Q: The target is bacterial dihydroxyacetone kinase subunit L: MKKNLTTEEFIKILYVICDDIEKNKDYFSELDRATGDGDHGVTMSIGWTAVREKLVTLSDNLTFDKICMQVASSFLSAVGASAGPLYATALMRGGAKLKDLQSANASQIADFFEAAANGIKERGKAELGDKTMLDVWIPSAETIKKTSIDEEDIIEILEQGALKANQAMQSTKEMLSKKGRSSKLGERSKGHIDPGAASSAMIINTFFEAIKKLDSI

The starting nanobody, numbered sequentially along its chain, is: QVQLVESGGGLVQAGGSLRLSCTASGYTGVFDIMAWYRQAPGKERELVAAILDDGIASYADSVKGRFTISRDNTKNTVSLQMDSLKPEDTAVYYCNAYAREEEFYDFPEFWGQGTQVTVSS

Computed backbone of the complex, before any changes:
Amino acid sequence: MKKNLTTEEFIKILYVICDDIEKNKDYFSELDRATGDGDHGVTMSIGWTAVREKLVTLSDNLTFDKICMQVASSFLSAVGASAGPLYATALMRGGAKLKDLQSANASQIADFFEAAANGIKERGKAELGDKTMLDVWIPSAETIKKTSIDEEDIIEILEQGALKANQAMQSTKEMLSKKGRSSKLGERSKGHIDPGAASSAMIINTFFEAIKKLDSI
Amino acid sequence: QVQLVESGGGLVQAGGSLRLSCTASGYTGVFDIMAWYRQAPGKERELVAAILDDGIASYADSVKGRFTISRDNTKNTVSLQMDSLKPEDTAVYYCNAYAREEEFYDFPEFWGQGTQVTVSS
């Protein structure tokens, strides 16, 4: 049972996310070519490479909110106008829920994901069903929050969140795109997984798998 | 037409203070993220501080509690209070903002012309 996540472990998880994004960037760009310009993987690689470089420079004994602020500013600076504000807001608002903490329990981790998902929703002006990354973040965060009411094991709440994220990602296949470049395709946007949903689901799943590995050591 | 105009730059001795201000014109909404960047001679432009519309702020490590970002949403103004200035803070400082009214994954981005800050020893 994993009752607490430390900032040291959180940094290790962030490194794994950076590496997994890089490994999968071509897959995300392939999904993006179905309805877009094929650059989603490049955009994610740019942002998470900047994060990886920032992680190397972090001071010892940072709190969750300070780590999230450093990561958010690195992502925003590198990516800019496209996904930059969405991820920066998610990290800054999620991190604010863990202000001054160096250790977080299951309920606090659930609050982090809820605030991050709501930040994305407010900045993107998207609704569920619009075929965006929000279709993953909101249902996953809600599942994590709901599970955390009666579950103290961080691995268990994240497992349920990751399962929901993967299901939600697949369901974007049947959605009409109402946002971004693909919104001009109409019915031709169906049959393709949203690339933003795919990268979001991978981030959430990587968080779960990485914390599971850390606990088994 | 959106324009961001910085003010408050200048020459100051080490240990001194400056307050930068940036006012937007031509935009009637509330900006999403507002930020200050800087570019020192021979270096890449770097983020100094960013602030959300609800006041949550982020800072570069190099300004460690010496700088404070704030915003006034009614005037679309962002400010940077810079205390305990060091010669290493010498740079052109740029105001940056993202529009909130964009409905697609594309947030229009705006930049000021920059204001010089010079910190002498």
């Amino acid at each position: 049972m994993k009752k607490n996540l430390t900032t040291e472990e959180f940094i290790k998880i962030l490194y794994v996310i950076c590496d997994d994004i890089e490994k999968n960037k071509d897959y995300f760009s392939e999904l993006d070519r179905a309805t877009g310009d094929g650059d989603h993987g490049v955009t994610m690689s740019i942002g998470w490479t900047a994060v990886r470089e920032k992680l190397v420079t972090l001071s010892d004994n940072l709190t969750f909110d300070k780590i999230c602020m450093q990561v958010a500013s690195s992502f925003l600076s590198a990516v800019g106008a496209s996904a930059g504000p969405l991820y920066a807001t998610a990290l800054m608002r999620g991190g604010a829920k863990l202000k001054d903490l160096q250790s977080a329990n299951a309920s606090q981790i659930a609050d982090f994901f809820e605030a991050a998902a709501n930040g994305i929703k407010e900045r993107g002006k998207a609704e569920l069903g619009d075929k965006t990354m929000l279709d993953v973040w909101i249902p996953s965060a809600e599942t994590i929050k709901k599970t955390s009411i009666d579950e103290e094991d961080i691995i268990e709440i994240l497992e349920q969140g990751a399962l929901k994220a993967n299901q939600a990602m697949q369901s974007t296949k049947e959605m009409l795109s109402k946002k971004g470049r693909s919104s001009k395709l109409g019915e031709r946007s169906k049959g393709h997984i949203d690339p933003g949903a795919a990268s979001s689901a991978m981030i959430i799943n990587t968080f779960f798998e990485a914390i599971k590995k850390l606990d088994s050591i | 037409q959106v324009q961001l105009v910085e003010s408050g730059g200048g020459l100051v001795q080490a240990g001194g203070s400056l307050r930068l201000s940036c006012t937007a014109s031509g935009y009637t909404g509330v900006f999403d993220i507002m930020a200050w960047y800087r570019q020192a001679p021979g270096k890449e432009r770097e983020l100094v501080a960013a602030i959300l519309d609800d006041g949550i702020a982020s800072y570069a490590d190099s300004v460690k509690g010496r700088f404070t970002i704030s915003r006034d949403n009614t005037k679309n103004t962002v400010s940077l209070q810079m205390d305990s200035l060091k010669p290493e803070d010498t740079a052109v400082y740029y105001c940056n903002a993202y529009a909130r009214e964009e409905e697609f994954y594309d947030f229009p981005e705006f930049w000021g012309q920059g204001t010089q800050v010079t910190v002498s020893s």

A: All structures and binding outcomes here are computed, not measured.

Q: The binder's CDR3 Tyr105 packs against target Leu86, Thr132 and Met133, hydrogen-bonding to Met133's backbone. With p.Tyr105Gln, is binding tightened or loosened?

A: Loosened, by the look of the prediction. Glutamine only grazes target Ala81 and Ser82, and probably cannot replace the ring's broad packing surface.

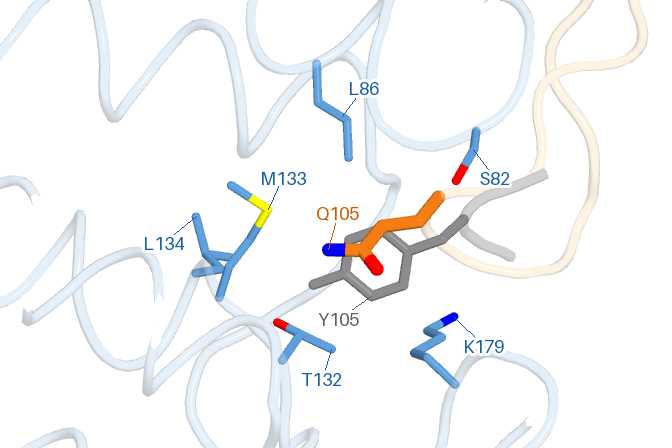
The p.Tyr105Gln site with target Leu86, Thr132 and Met133; old side chains are gray, new ones orange and target residues blue. The close-ups each come from a single predicted structure, whose polar contacts are dashed; the text counts only contacts that most of the models share.

Q: The binder's neighboring Phe104 rests on target Lys179. Does p.Phe104Gly improve binding, or is it a liability?

A: It's a predicted liability. Glycine makes no steady contact, and removing the side chain may also leave the loop too flexible.

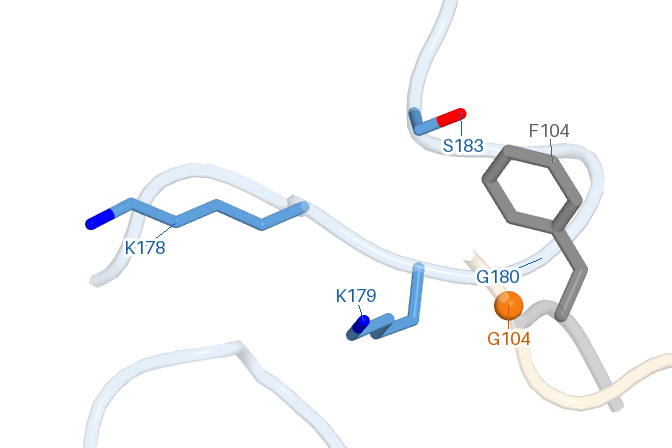
The p.Phe104Gly site with target Lys178, Lys179 and Gly180.

Q: In CDR2, Ser58 touches target Met69 and Met92 and hydrogen-bonds to Met69's backbone. Should p.Ser58Leu be avoided?

A: No, it boosts predicted binding and enters the parent sequence. Leucine gives up the hydrogen bond but reaches target Ala72 and Ser73 as well as both methionines. Filling this largely nonpolar patch probably outweighs the loss.

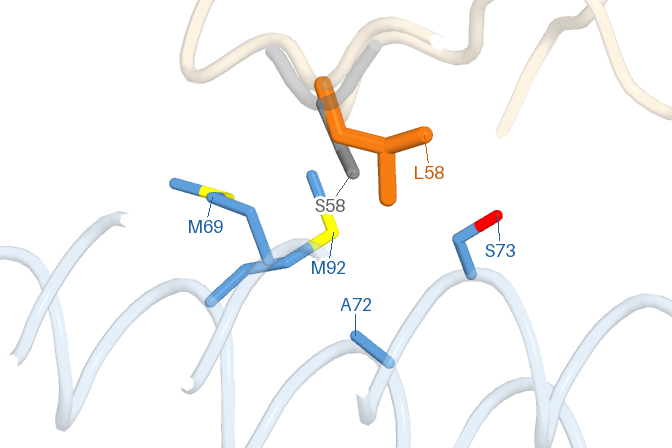
The p.Ser58Leu site with target Met69, Ala72, Ser73 and Met92.

Q: CDR3's Arg100 packs against target Lys125, close to the similarly charged target Arg123. What is the net effect of p.Arg100Ile?

A: A net loss in predicted binding. Isoleucine keeps the Lys125 contact and removes the repulsion, but binder Asp32 loses a backbone hydrogen bond with Arg123, and binder Leu52 leaves target Thr89. Arginine may help position the surrounding loops.

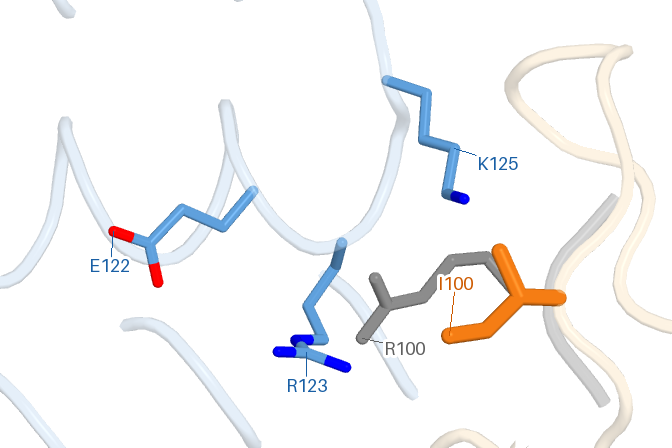
The p.Arg100Ile site with target Glu122, Arg123 and Lys125.

Q: CDR2's Ile56 lies against target Met92 and Arg93, while CDR3's Glu101 skims target Lys125. Is my colleague right that p.Ile56Leu/p.Glu101Asn binds more poorly than the parent sequence?

A: No, it is predicted to bind more strongly, and both substitutions carry forward. Leu56 adds target Met69 to its contacts, while Asn101 still only skims Lys125. Better methionine packing is plausible, but neither substitution is tested alone.

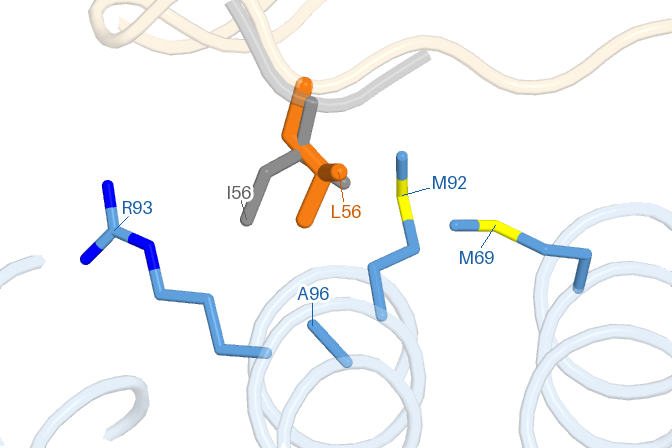
The p.Ile56Leu site with target Met69, Met92 and Arg93.

Q: CDR3's Glu103 hydrogen-bonds to the backbone of target Gly180. Is p.Glu103Pro deleterious?

A: Yes, the prediction is that it's deleterious. Proline only brushes Gly180, and the lost hydrogen bond may contribute.

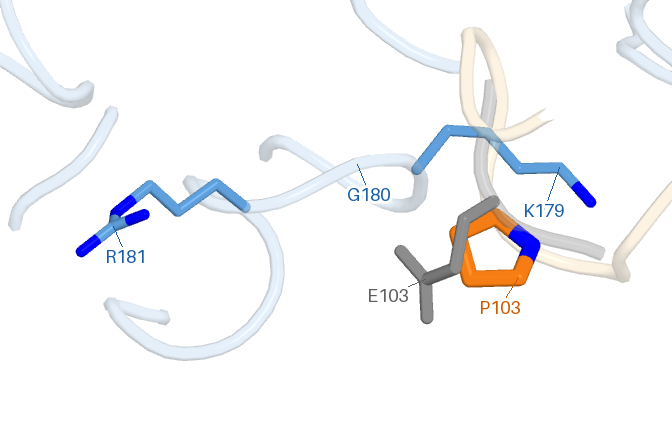
The p.Glu103Pro site with target Lys179, Gly180 and Arg181.

Q: CDR3's Glu109 hardly reaches target Ala81. With p.Glu109Gln, is binding tightened or loosened?

A: Seemingly neither, in the model, so the parent sequence stays. Glutamine grazes target Gly80, and some contacts shift elsewhere. The charge probably matters little at this peripheral position.

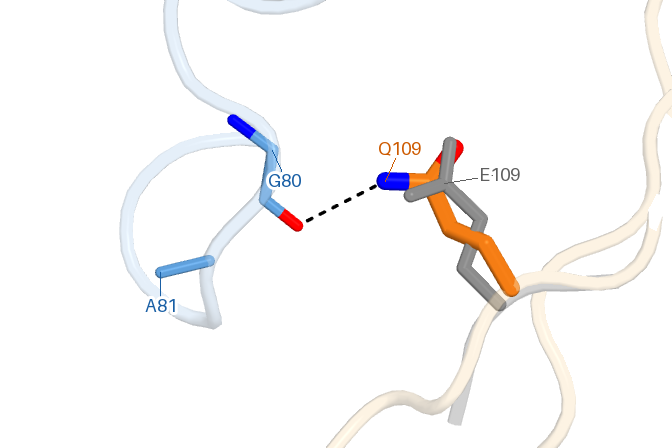
The p.Glu109Gln site with target Gly80 and Ala81.

Q: CDR2's Leu52 packs against target Thr89 and Met92. Does p.Leu52Pro improve binding, or is it a liability?

A: It's a large predicted liability. Proline keeps only Met92, while target Arg93 loses its salt bridge with binder Asp53 and its packing with binder Leu56. Proline's constrained backbone may distort CDR2.

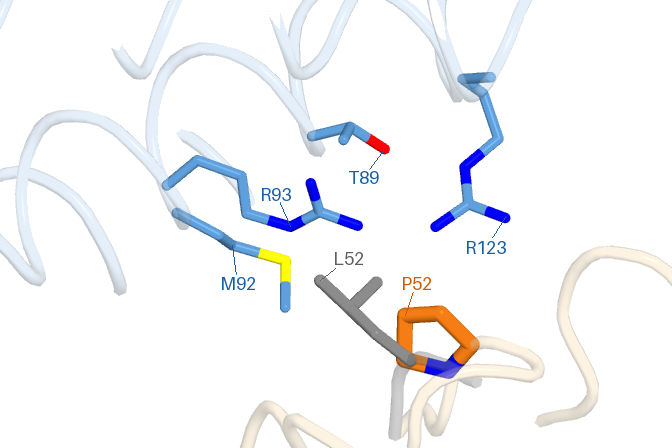
The p.Leu52Pro site with target Thr89, Met92, Arg93 and Arg123.

Q: Binder Leu52 has those same partners, and Tyr105 now packs against target Leu86 and Met133, hydrogen-bonding to Met133's backbone and target Asp194. Should p.Leu52Tyr/p.Tyr105Arg be avoided?

A: Yes, predicted binding drops sharply. No reliable pose emerges, so the new contacts are unknown. Tyrosine might crowd position 52, or arginine might suit Leu86 poorly, but this candidate cannot separate the two.

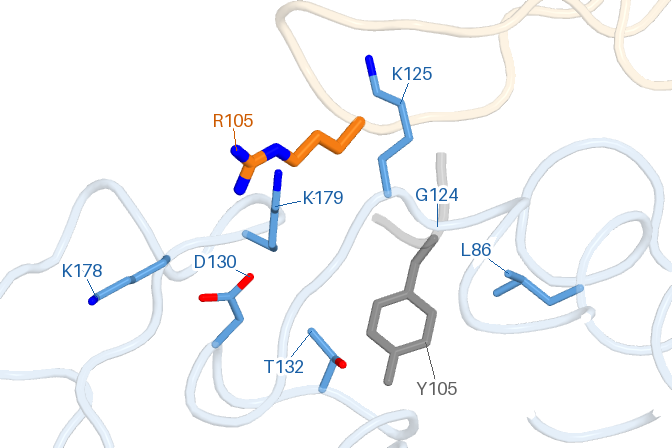
The p.Tyr105Arg site, overlaid on the parent's pose, with target Leu86, Lys125, Thr132 and Lys179.

Q: In the current parent sequence, Phe104 contacts target Leu86, Gly124, Ala126, Thr132, Met133 and Lys179. What is the net effect of p.Phe104Leu?

A: A net gain in predicted binding, so it is kept. Leucine itself only grazes target Gly180, and binder Tyr105 leaves Met133. However, binder Glu102 now packs against target Lys125, and binder Glu103 pairs backbone to backbone with Gly180. The benefit may come from the loop settling differently.

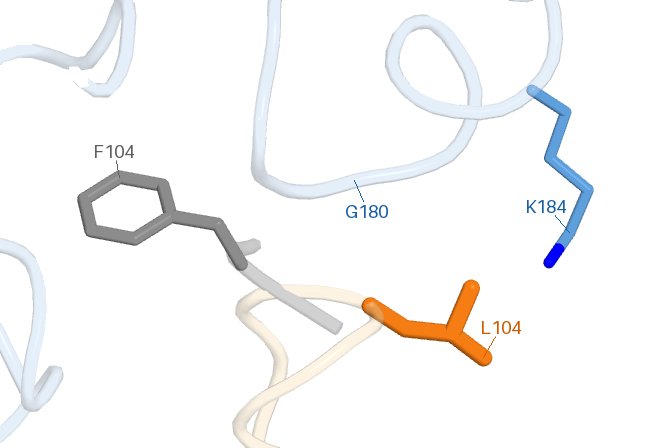
The p.Phe104Leu site, with the old binder overlaid on the new pose, beside target Gly180 and Lys184.

Q: Besides that backbone bond, binder Glu103 now forms a salt bridge with target Lys184, while CDR3's Pro108 skims target Ala81. Does p.Glu103Pro/p.Pro108Asp bind more poorly, as my colleague thinks?

A: No, predicted binding is comparable, and neither substitution is kept. Pro103 loses the salt bridge but retains the Gly180 bond, and Asp108 has no steady partner. Binder Tyr105 regains target Met133, perhaps compensating.

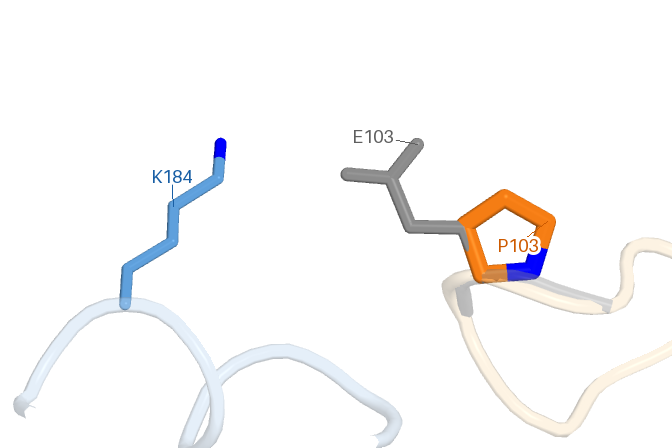
The p.Glu103Pro site with target Lys184.

Q: Binder Leu104 has just its faint contact with target Gly180. Is p.Leu104Glu deleterious?

A: Yes, severely so in the prediction. Glutamate gains a salt bridge with target Lys184, but binder Tyr105 loses target Ala126. These contacts hardly explain so large a drop; another acid may unsettle an already acidic loop.

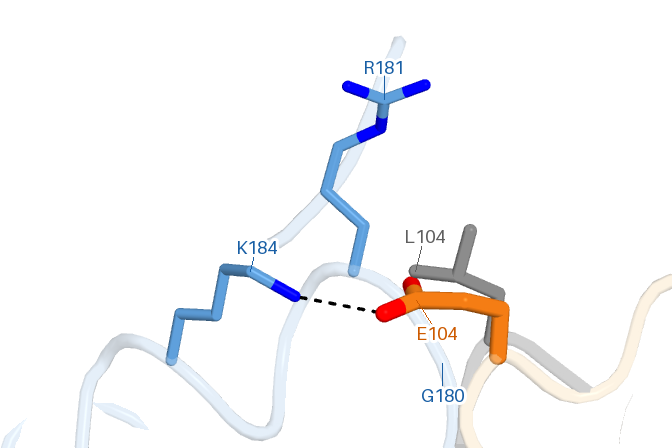
The p.Leu104Glu site with target Gly180, Arg181 and Lys184.

Q: Binder Glu103 still holds target Gly180 and Lys184. With p.Glu103Pro alone on this parent sequence, is binding tightened or loosened?

A: Greatly loosened, by the look of the model. Proline trades both bonds for packing on target Lys179. Binder Glu102 loses its hydrogen bond to that lysine, and binder Tyr105 leaves target Gly124 and Ala126. The loop seems to shift, which suggests that p.Pro108Asp helped it accommodate proline earlier.

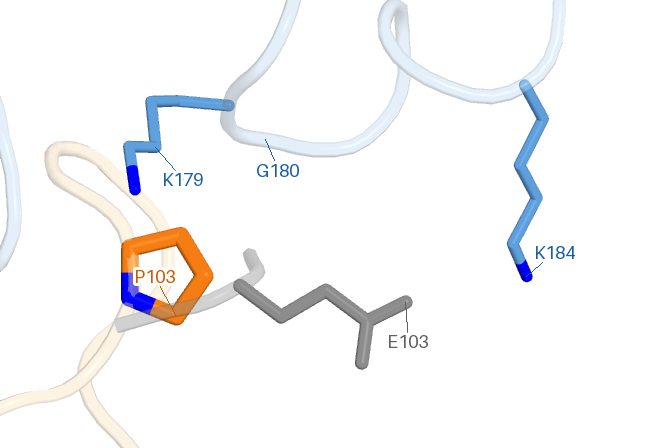
The p.Glu103Pro site with target Lys179, Gly180 and Lys184.

Q: Binder Glu102 packs against target Lys125 and makes a backbone hydrogen bond with target Lys179. Does p.Glu102Arg improve binding, or is it a liability?

A: It's a modelled liability. Arginine finds no steady contact, and binder Glu103 loses its bond to target Gly180. A positive charge probably sits poorly near these lysines.

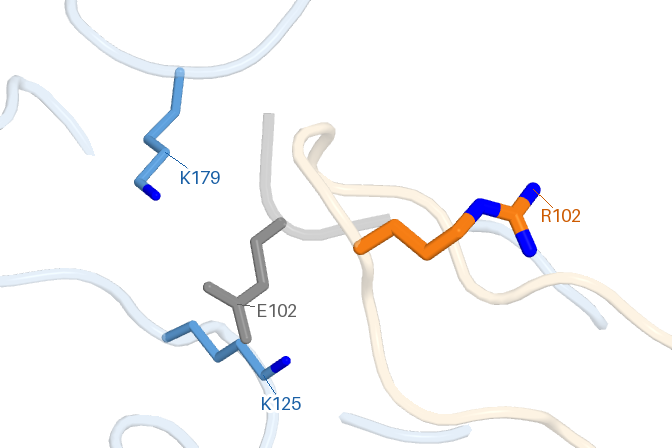
The p.Glu102Arg site with target Lys125 and Lys179.

Q: CDR2's Ala57 lightly touches target Met69 and Met92, as binder Leu104 does target Gly180. Should p.Ala57Ser/p.Leu104Glu be avoided?

A: Yes, predicted binding falls steeply. Both new residues keep those faint contacts, but binder Glu102 leaves target Lys125 and binder Tyr105 leaves target Ala126. Glu104 is the likely cause, given its similar effect alone.

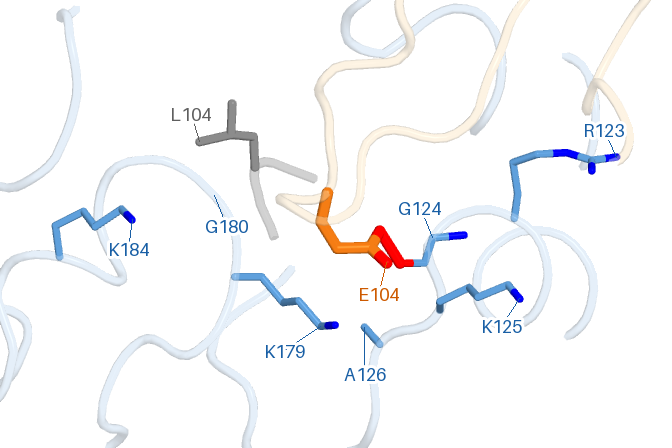
The p.Leu104Glu site with target Lys125, Ala126, Gly180 and Lys184.

Q: What is the net effect of p.Ala57Ser alone, where the binder's alanine grazes those two target methionines?

A: No net effect is predicted, and it is not kept. Serine touches them just as lightly, so this position seems to tolerate either small residue.

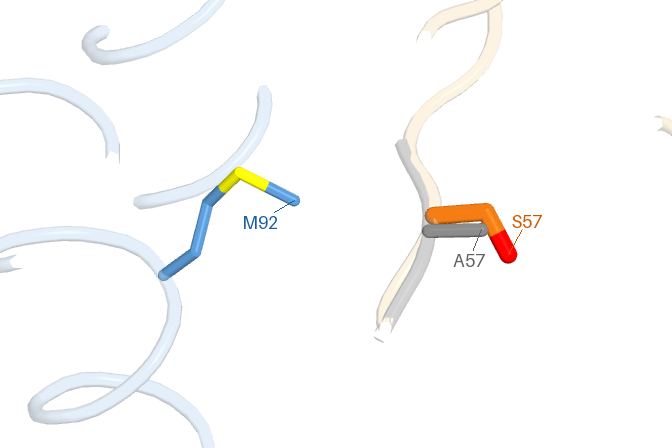
The p.Ala57Ser site with target Met92.

Q: Which design is best overall?

A: The one carrying p.Ile56Leu/p.Ser58Leu/p.Glu101Asn/p.Phe104Leu, which has a confidently modelled interface and is predicted to bind far better than the start: QVQLVESGGGLVQAGGSLRLSCTASGYTGVFDIMAWYRQAPGKERELVAAILDDGLALYADSVKGRFTISRDNTKNTVSLQMDSLKPEDTAVYYCNAYARNEELYDFPEFWGQGTQVTVSS

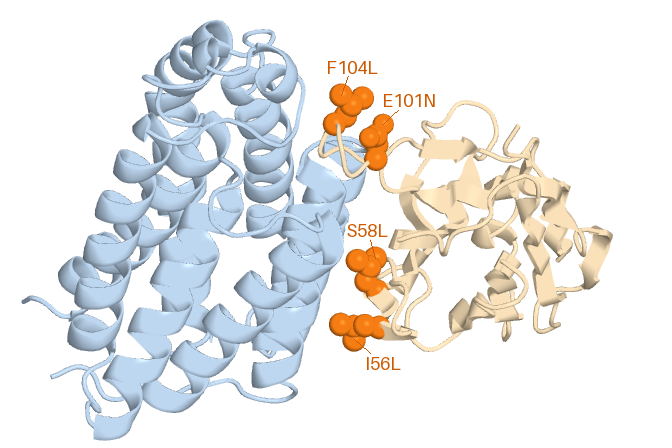
The final complex, with the target pale blue, the binder pale orange and side chains that differ from the start as orange spheres.

Q: What does this target want from a binder?

A: The predictions favor leucines at binder positions 52, 56 and 58, covering the helical patch around target Met69 and Met92. Aromatic Tyr98, Tyr105 and Phe107 on the binder cover target Leu76, Pro85 and Leu86. Binder Asp32, Asp53 and Asp54 pair with target Arg93 and Arg123, although those aspartates are never varied.

In CDR3, the predictions favor keeping Arg100 despite nearby positive charges, glutamates at 102 and 103 facing the target's lysines, and leucine at 104. They disfavor proline at 52, proline alone at 103, arginine at 102, glutamine at 105, and glycine or glutamate at 104, where even a new salt bridge accompanies weaker predicted binding.